Biochemist: What is the target, and where does the binder sit?

Structural biologist: It is a PIN domain-containing protein from an unclassified Nitratiruptor, possibly just one domain of it. The site is mostly helical, with hydrophobic side chains bordered by charged ones. All structures and binding effects here are computed, and none is measured.

Biochemist: The target sequence is: MQNQKFSNTVYFDTNIVMDILDNKRTGHKEVFKLLELLFSKNIKILISEDMLSTIYYLVKDKEKVLKFFEVILNDWIVVPFEKEIIKKAIKISLEKSVDFEDVLQCLCAKKYNCIALITCDKKFIDCGVRIADYDEAIHLLTKY

The starting nanobody is: EVQLVESGGGLVQAGGSLRLSCVASGITSPYYLQAWYRQPPGNERDWVATILRDFPLYADSVKGRFTVSRDNAKNTLYLQMNSLEPEDTATYYCWDAKYDIWGQGTLVTVSS

Predicted structure:
Amino acid sequence: MQNQKFSNTVYFDTNIVMDILDNKRTGHKEVFKLLELLFSKNIKILISEDMLSTIYYLVKDKEKVLKFFEVILNDWIVVPFEKEIIKKAIKISLEKSVDFEDVLQCLCAKKYNCIALITCDKKFIDCGVRIADYDEAIHLLTKY
Amino acid sequence: EVQLVESGGGLVQAGGSLRLSCVASGITSPYYLQAWYRQPPGNERDWVATILRDFPLYADSVKGRFTVSRDNAKNTLYLQMNSLEPEDTATYYCWDAKYDIWGQGTLVTVSS
């Protein structure tokens, strides 16, 4: 398979994807507003492969999740971590005492030149990619 | 300028069926994401179903009984409601995510 250059992408952290699937989450309505904006601007969503197993574990209705995966695979970009990213994430996490999964996601978003990593975690790390919550993302991308 | 108008509500006996429609006007681009909500008498508005592109999502209370669909040529969102129960009695609203707008609602009453 040839690698494709991905342009105009945003990275969704796991909790943003859970906001789509769980109507009891406070971000449920806000994530749909963001999805509409991304579609209208032809901005793609990028996630890492490990997120699929995490979401499958977290959501009770397994058939719903698998059907969701079928739909998003038509539009979303799903990428693996490479060993180089994993090694960097281990080093950063040990040196700075920060969450390993957050570092993996941030480095992945940086590698693929995502416009922003979308998360509502106010304590998310800074690895050189723009971090944005729903309001910040909407303001940023409306101008795009 | 964008408006949503629900229709198809009414009185139905338990076990019956109704089909709700939500017609959108003033839309110039393809729909991506729309939803149905309902407000039971004296209660807050509850989520019922969402359609994301062609992927439906349902509240647990209606799964298997309700079907959301959309006809893009008619700019119309549908909610097919089967096996209705008295607990389904509510005013049903449609919502469009892009414009963050609601319709005026259509009342569904399910008698025992």

Numbering runs sequentially along each chain, with no antibody scheme. This design is our template until a candidate improves on it. What about Leu33Lys in its CDR1?

Structural biologist: Leu33 lies against the target's Phe32, Leu35 and Glu36, and its backbone hydrogen-bonds to Glu36. The change is expected to hurt. No reliable binding pose emerges, perhaps because a long, charged side chain suits that hydrophobic spot poorly.

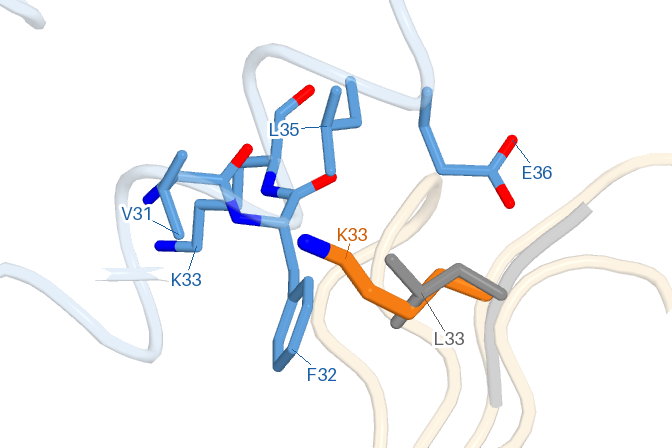
Leu33Lys, overlaid on the template's pose near target Phe32, Leu35 and Glu36, with the old side chain gray, the new one orange and target residues blue. Each close-up shows one of several predicted models, with close polar atoms joined by dashes; the text goes by what most predictions agree on, which may be fewer bonds.

Biochemist: And Leu33Pro with Phe55Trp?

Structural biologist: Alongside those Leu33 contacts, Phe55 in CDR2 covers the target's Lys67, Phe68 and Val71. This pair is expected to hurt, and the pose is uncertain. Proline lacks a backbone NH and tryptophan needs more room, so either could be responsible.

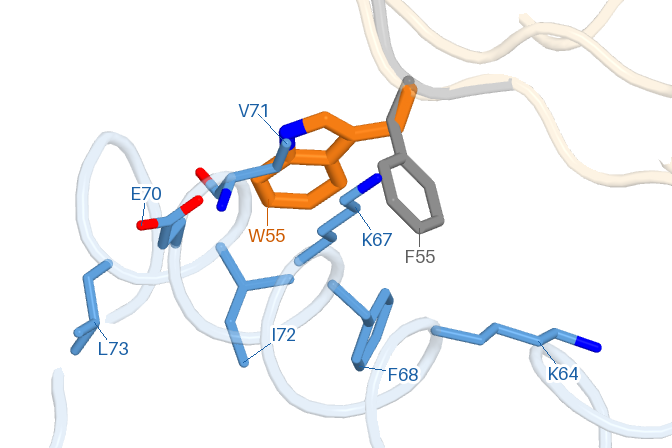
Phe55Trp, overlaid on the template's pose near target Lys67, Phe68 and Val71.

Biochemist: What does Leu57Gln do?

Structural biologist: Leu57, in CDR2, rests on the target's Phe32. Glutamine is expected to hurt, leaving no dependable pose. A polar amide is probably a poorer partner for that ring.

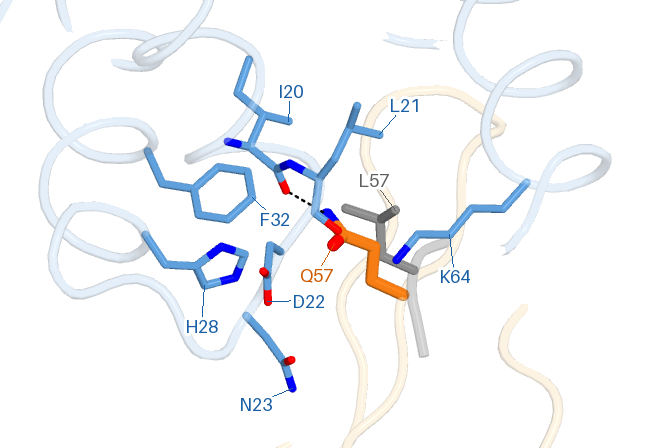
Leu57Gln, with target Leu21, His28 and Phe32.

Biochemist: How about Leu33Val with Ala97Glu?

Structural biologist: Leu33 meets the target's Phe32, Leu35 and Glu36, while Ala97 in CDR3 only grazes Phe32, Lys33 and Glu36. Together the changes are expected to hurt, and the binder cannot be placed with confidence. The new glutamate might repel Glu36, but valine's effect is not separable.

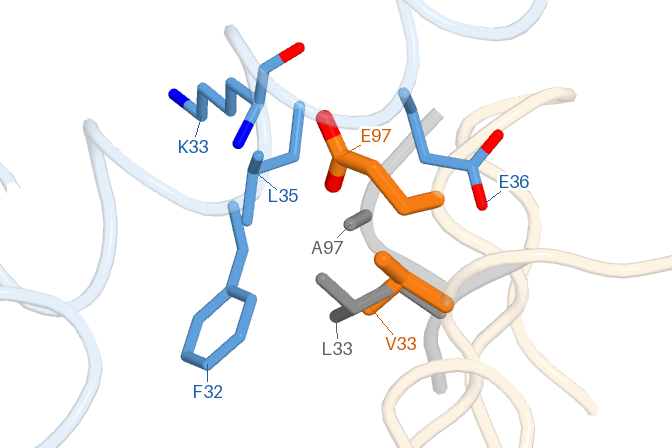
Leu33Val and Ala97Glu, with target Phe32, Lys33, Leu35 and Glu36.

Biochemist: Leu52Val with Trp95Glu?

Structural biologist: Leu52 in CDR2 touches the target's Leu35, and Trp95 in CDR3 lies against Lys29 and Phe32. The combination is expected to hurt. No trustworthy pose remains, plausibly because both changes remove hydrophobic surface.

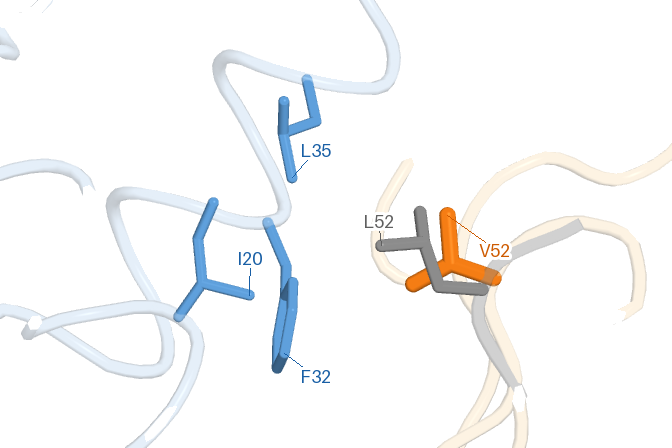
Leu52Val, overlaid on the template's pose near target Ile20, Phe32 and Leu35.

Biochemist: What happens with Asp100Ser?

Structural biologist: Asp100 in CDR3 forms salt bridges with the target's Lys29 and Lys33. Serine is expected to hurt, with the pose left unresolved. Being neutral, it presumably cannot hold those lysines as aspartate does.

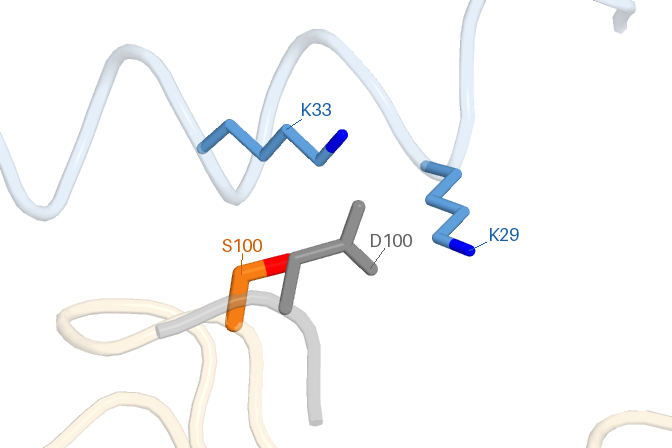
Asp100Ser, with target Lys29 and Lys33.

Biochemist: And Leu33Thr?

Structural biologist: Leu33 has its packing on the target's Phe32, Leu35 and Glu36, plus the backbone bond. Threonine is expected to help greatly, so this candidate becomes the template. It keeps Phe32 and the backbone bond to Glu36 but gives up the other packing. A small, partly polar residue may fit better beside that acid, though the contacts alone don't explain so large a gain.

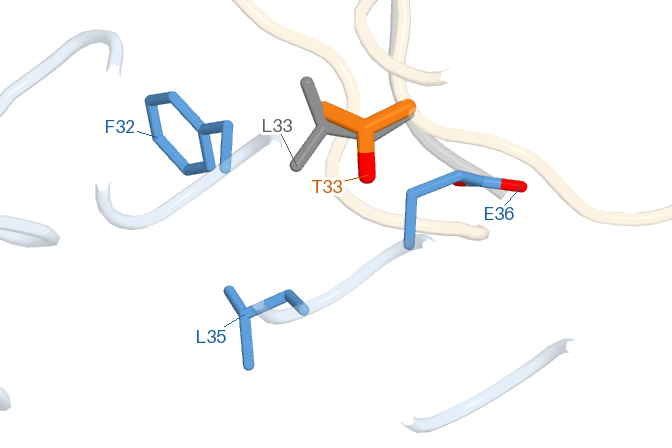
Leu33Thr, with target Phe32, Leu35 and Glu36.

Biochemist: What about Phe55Ile with Lys98Arg?

Structural biologist: Phe55 covers the target's Lys67, Phe68 and Val71, and Lys98 in CDR3 leans on Glu36. The pair is expected to help, and both changes enter the template. Arg98 adds a salt bridge to Glu36, while Ile55 retains only Val71. The binder's Tyr31 gains contact with Glu36, and its Tyr32 with Leu35 and Phe39, as some CDR2 packing disappears. The salt bridge is a plausible cause, but neither change is isolated.

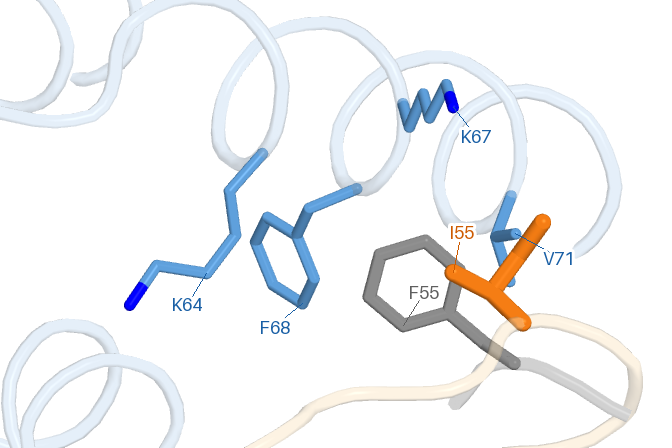
Phe55Ile, with target Lys67, Phe68 and Val71.

Biochemist: Tyr31Lys with Thr50Ile?

Structural biologist: Tyr31 in CDR1 rests on the target's Glu36, and Thr50 in CDR2 on Phe32. These changes are expected to hurt badly. Lys31 hardly reaches Glu36, though Ile50 still meets Phe32. The binder's Tyr32 also loses a hydrogen bond to Trp76, and its Arg53 and Leu57 lose packing on Val71 and Lys64. Extra bulk at 50 or the missing ring at 31 may unsettle the fit.

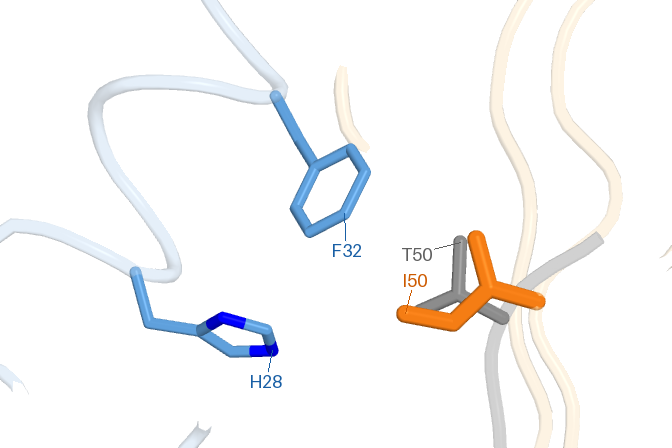
Thr50Ile, with target His28 and Phe32.

Biochemist: How does Tyr32Trp with Asp100Glu fare?

Structural biologist: The binder's Tyr32 lies against the target's Leu35, Phe39 and Asp75, hydrogen-bonding to Asp75, Trp76 and, through its backbone, Glu36. Asp100 pairs with Lys29 and Lys33. This candidate is expected to hurt severely and has no credible pose. Tryptophan lacks tyrosine's hydroxyl, and glutamate keeps the charge but lengthens the reach, so geometry may matter at either position.

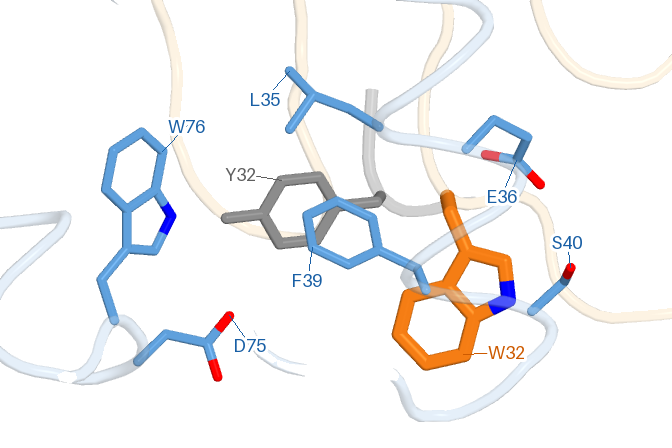
Tyr32Trp, with target Leu35, Glu36, Phe39, Asp75 and Trp76.

Biochemist: And Thr50Met with Ile55Trp?

Structural biologist: Thr50 touches the target's Phe32, and Ile55 touches Val71. Together they are expected to hurt a great deal when replaced this way. Met50 keeps Phe32, Trp55 adds Phe68, and Thr33 gains a hydrogen bond to Glu36. However, the binder's Tyr31 leaves Glu36, and its Tyr32 loses Leu35 and the backbone bond to Glu36. The larger side chains may push CDR1 out of place.

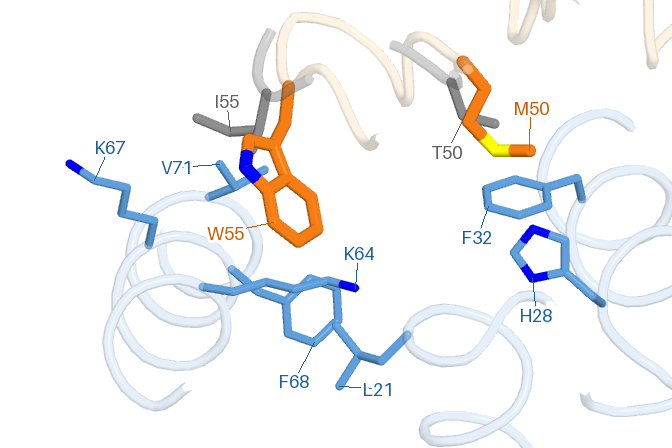
Thr50Met and Ile55Trp, with target Phe32, Phe68 and Val71.

Biochemist: What does Leu52Phe do?

Structural biologist: In this template, Leu52 contacts the target's Phe68. Phenylalanine is expected to hurt. It meets Phe32 and Leu35 instead, and Thr33 gains a hydrogen bond to Glu36, but the binder's Tyr31 loses Glu36 and its Tyr32 loses Leu35 and Phe39. The ring seems to find room at CDR1's expense.

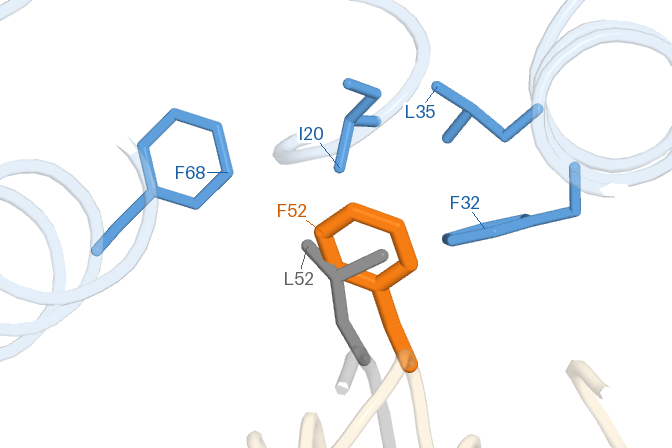
Leu52Phe, with target Phe32, Leu35 and Phe68.

Biochemist: Arg53Lys with Ile55Phe?

Structural biologist: Arg53 in CDR2 lies against the target's Val71 and Asp75, forming a salt bridge with the latter, and Ile55 touches Val71. These changes are expected to help, and both go into the template. Lys53 keeps the salt bridge, while the restored Phe55 again spans Lys67, Phe68 and Val71. Leu52 regains Leu35. Around Glu36, the binder's Thr33 adds a hydrogen bond and Tyr32 adds packing as Tyr31 withdraws, although Tyr32 loses Leu35 and its bond to Asp75. The ring's broader coverage may explain the gain, but lysine could contribute too.

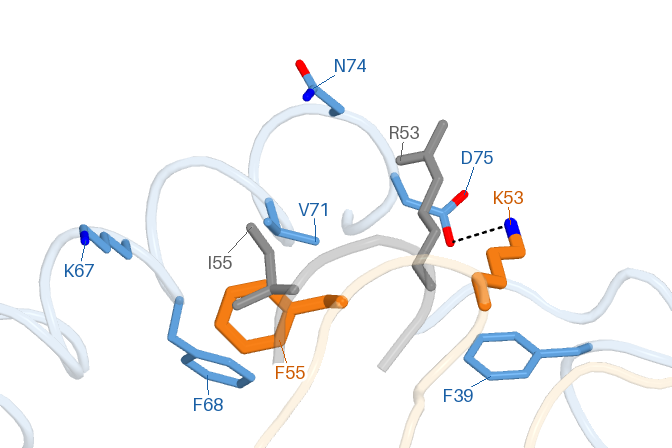
Arg53Lys and Ile55Phe, with target Lys67, Phe68, Val71 and Asp75.

Biochemist: What about Tyr32Leu?

Structural biologist: The binder's Tyr32 now rests on the target's Glu36 and Phe39, with its backbone bond to Glu36. Leucine is expected to hurt. Only the Glu36 packing survives, suggesting that tyrosine's ring reaches Phe39 and helps position the backbone.

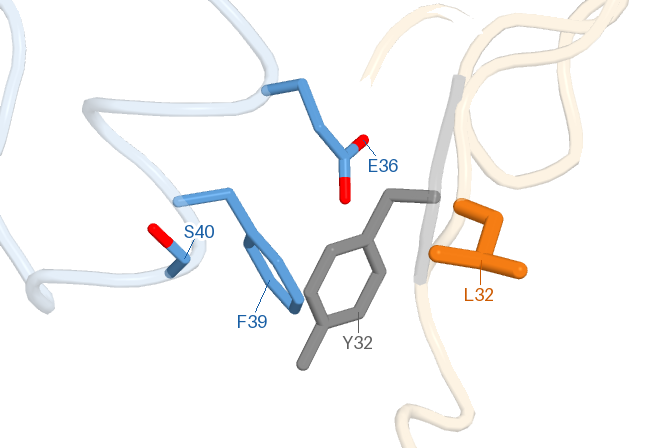
Tyr32Leu, with target Glu36, Phe39 and Ser40.

Biochemist: Tyr32Met with Asp100Leu?

Structural biologist: Tyr32 holds the target's Glu36 and Phe39, and Asp100 pairs with Lys29 and Lys33. This combination is expected to hurt substantially, and no convincing pose appears. Losing the ring and the charge probably weakens separate anchors at once.

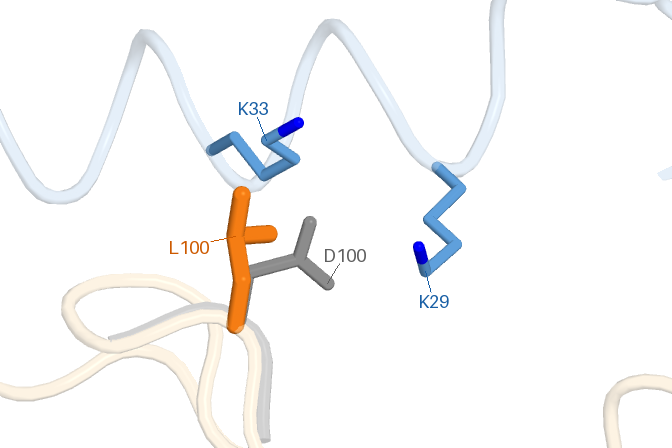
Asp100Leu, overlaid on the template's pose near target Lys29 and Lys33.

Biochemist: And Leu57Gly with Asp100Tyr?

Structural biologist: Leu57 sits on the target's Phe32, and Asp100 again bridges Lys29 and Lys33. The candidate is expected to hurt heavily, with the binder's placement in doubt. Glycine offers no side chain for packing and tyrosine no negative charge, so both may contribute.

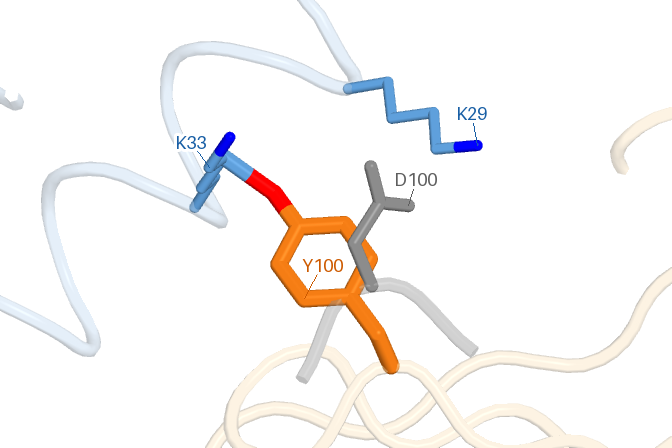
Asp100Tyr, with target Lys29 and Lys33.

Biochemist: Which design comes out best overall?

Structural biologist: The one carrying Leu33Thr, Arg53Lys and Lys98Arg, with position 55 back at phenylalanine. It is predicted to be far better than the start, and its interface is modelled confidently.

Its sequence is: EVQLVESGGGLVQAGGSLRLSCVASGITSPYYTQAWYRQPPGNERDWVATILKDFPLYADSVKGRFTVSRDNAKNTLYLQMNSLEPEDTATYYCWDARYDIWGQGTLVTVSS

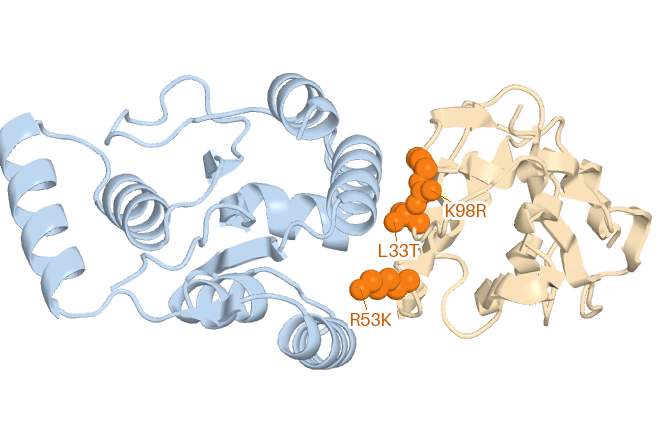
The final complex, with the target pale blue, the binder pale orange and side chains that differ from the start as orange spheres.

Biochemist: So what does this target want from a binder?

Structural biologist: The predictions favor close packing around the target's Phe32, supplied by the binder's Thr33, Thr50, Leu52, Leu57 and Trp95. Aromatic rings suit the flanks, with Tyr32 on the target's Phe39 and Phe55 across Lys67, Phe68 and Val71. The target's Glu36 takes hydrogen bonds from Tyr32 and Thr33 and a salt bridge from Arg98.

Other charges are matched too: binder Asp100 with Lys29 and Lys33, binder Lys53 with Asp75, and framework Lys63 with Asp61. Framework Trp47 rests on the target's Asn23 and His28. Neither framework position is varied here.

The predictions argue against lysine at binder position 33, glutamine at 57, phenylalanine at 52, and replacing Tyr32 or Asp100. Larger residues at 50 and tryptophan at 55 also look unfavorable, though they appear only alongside other changes.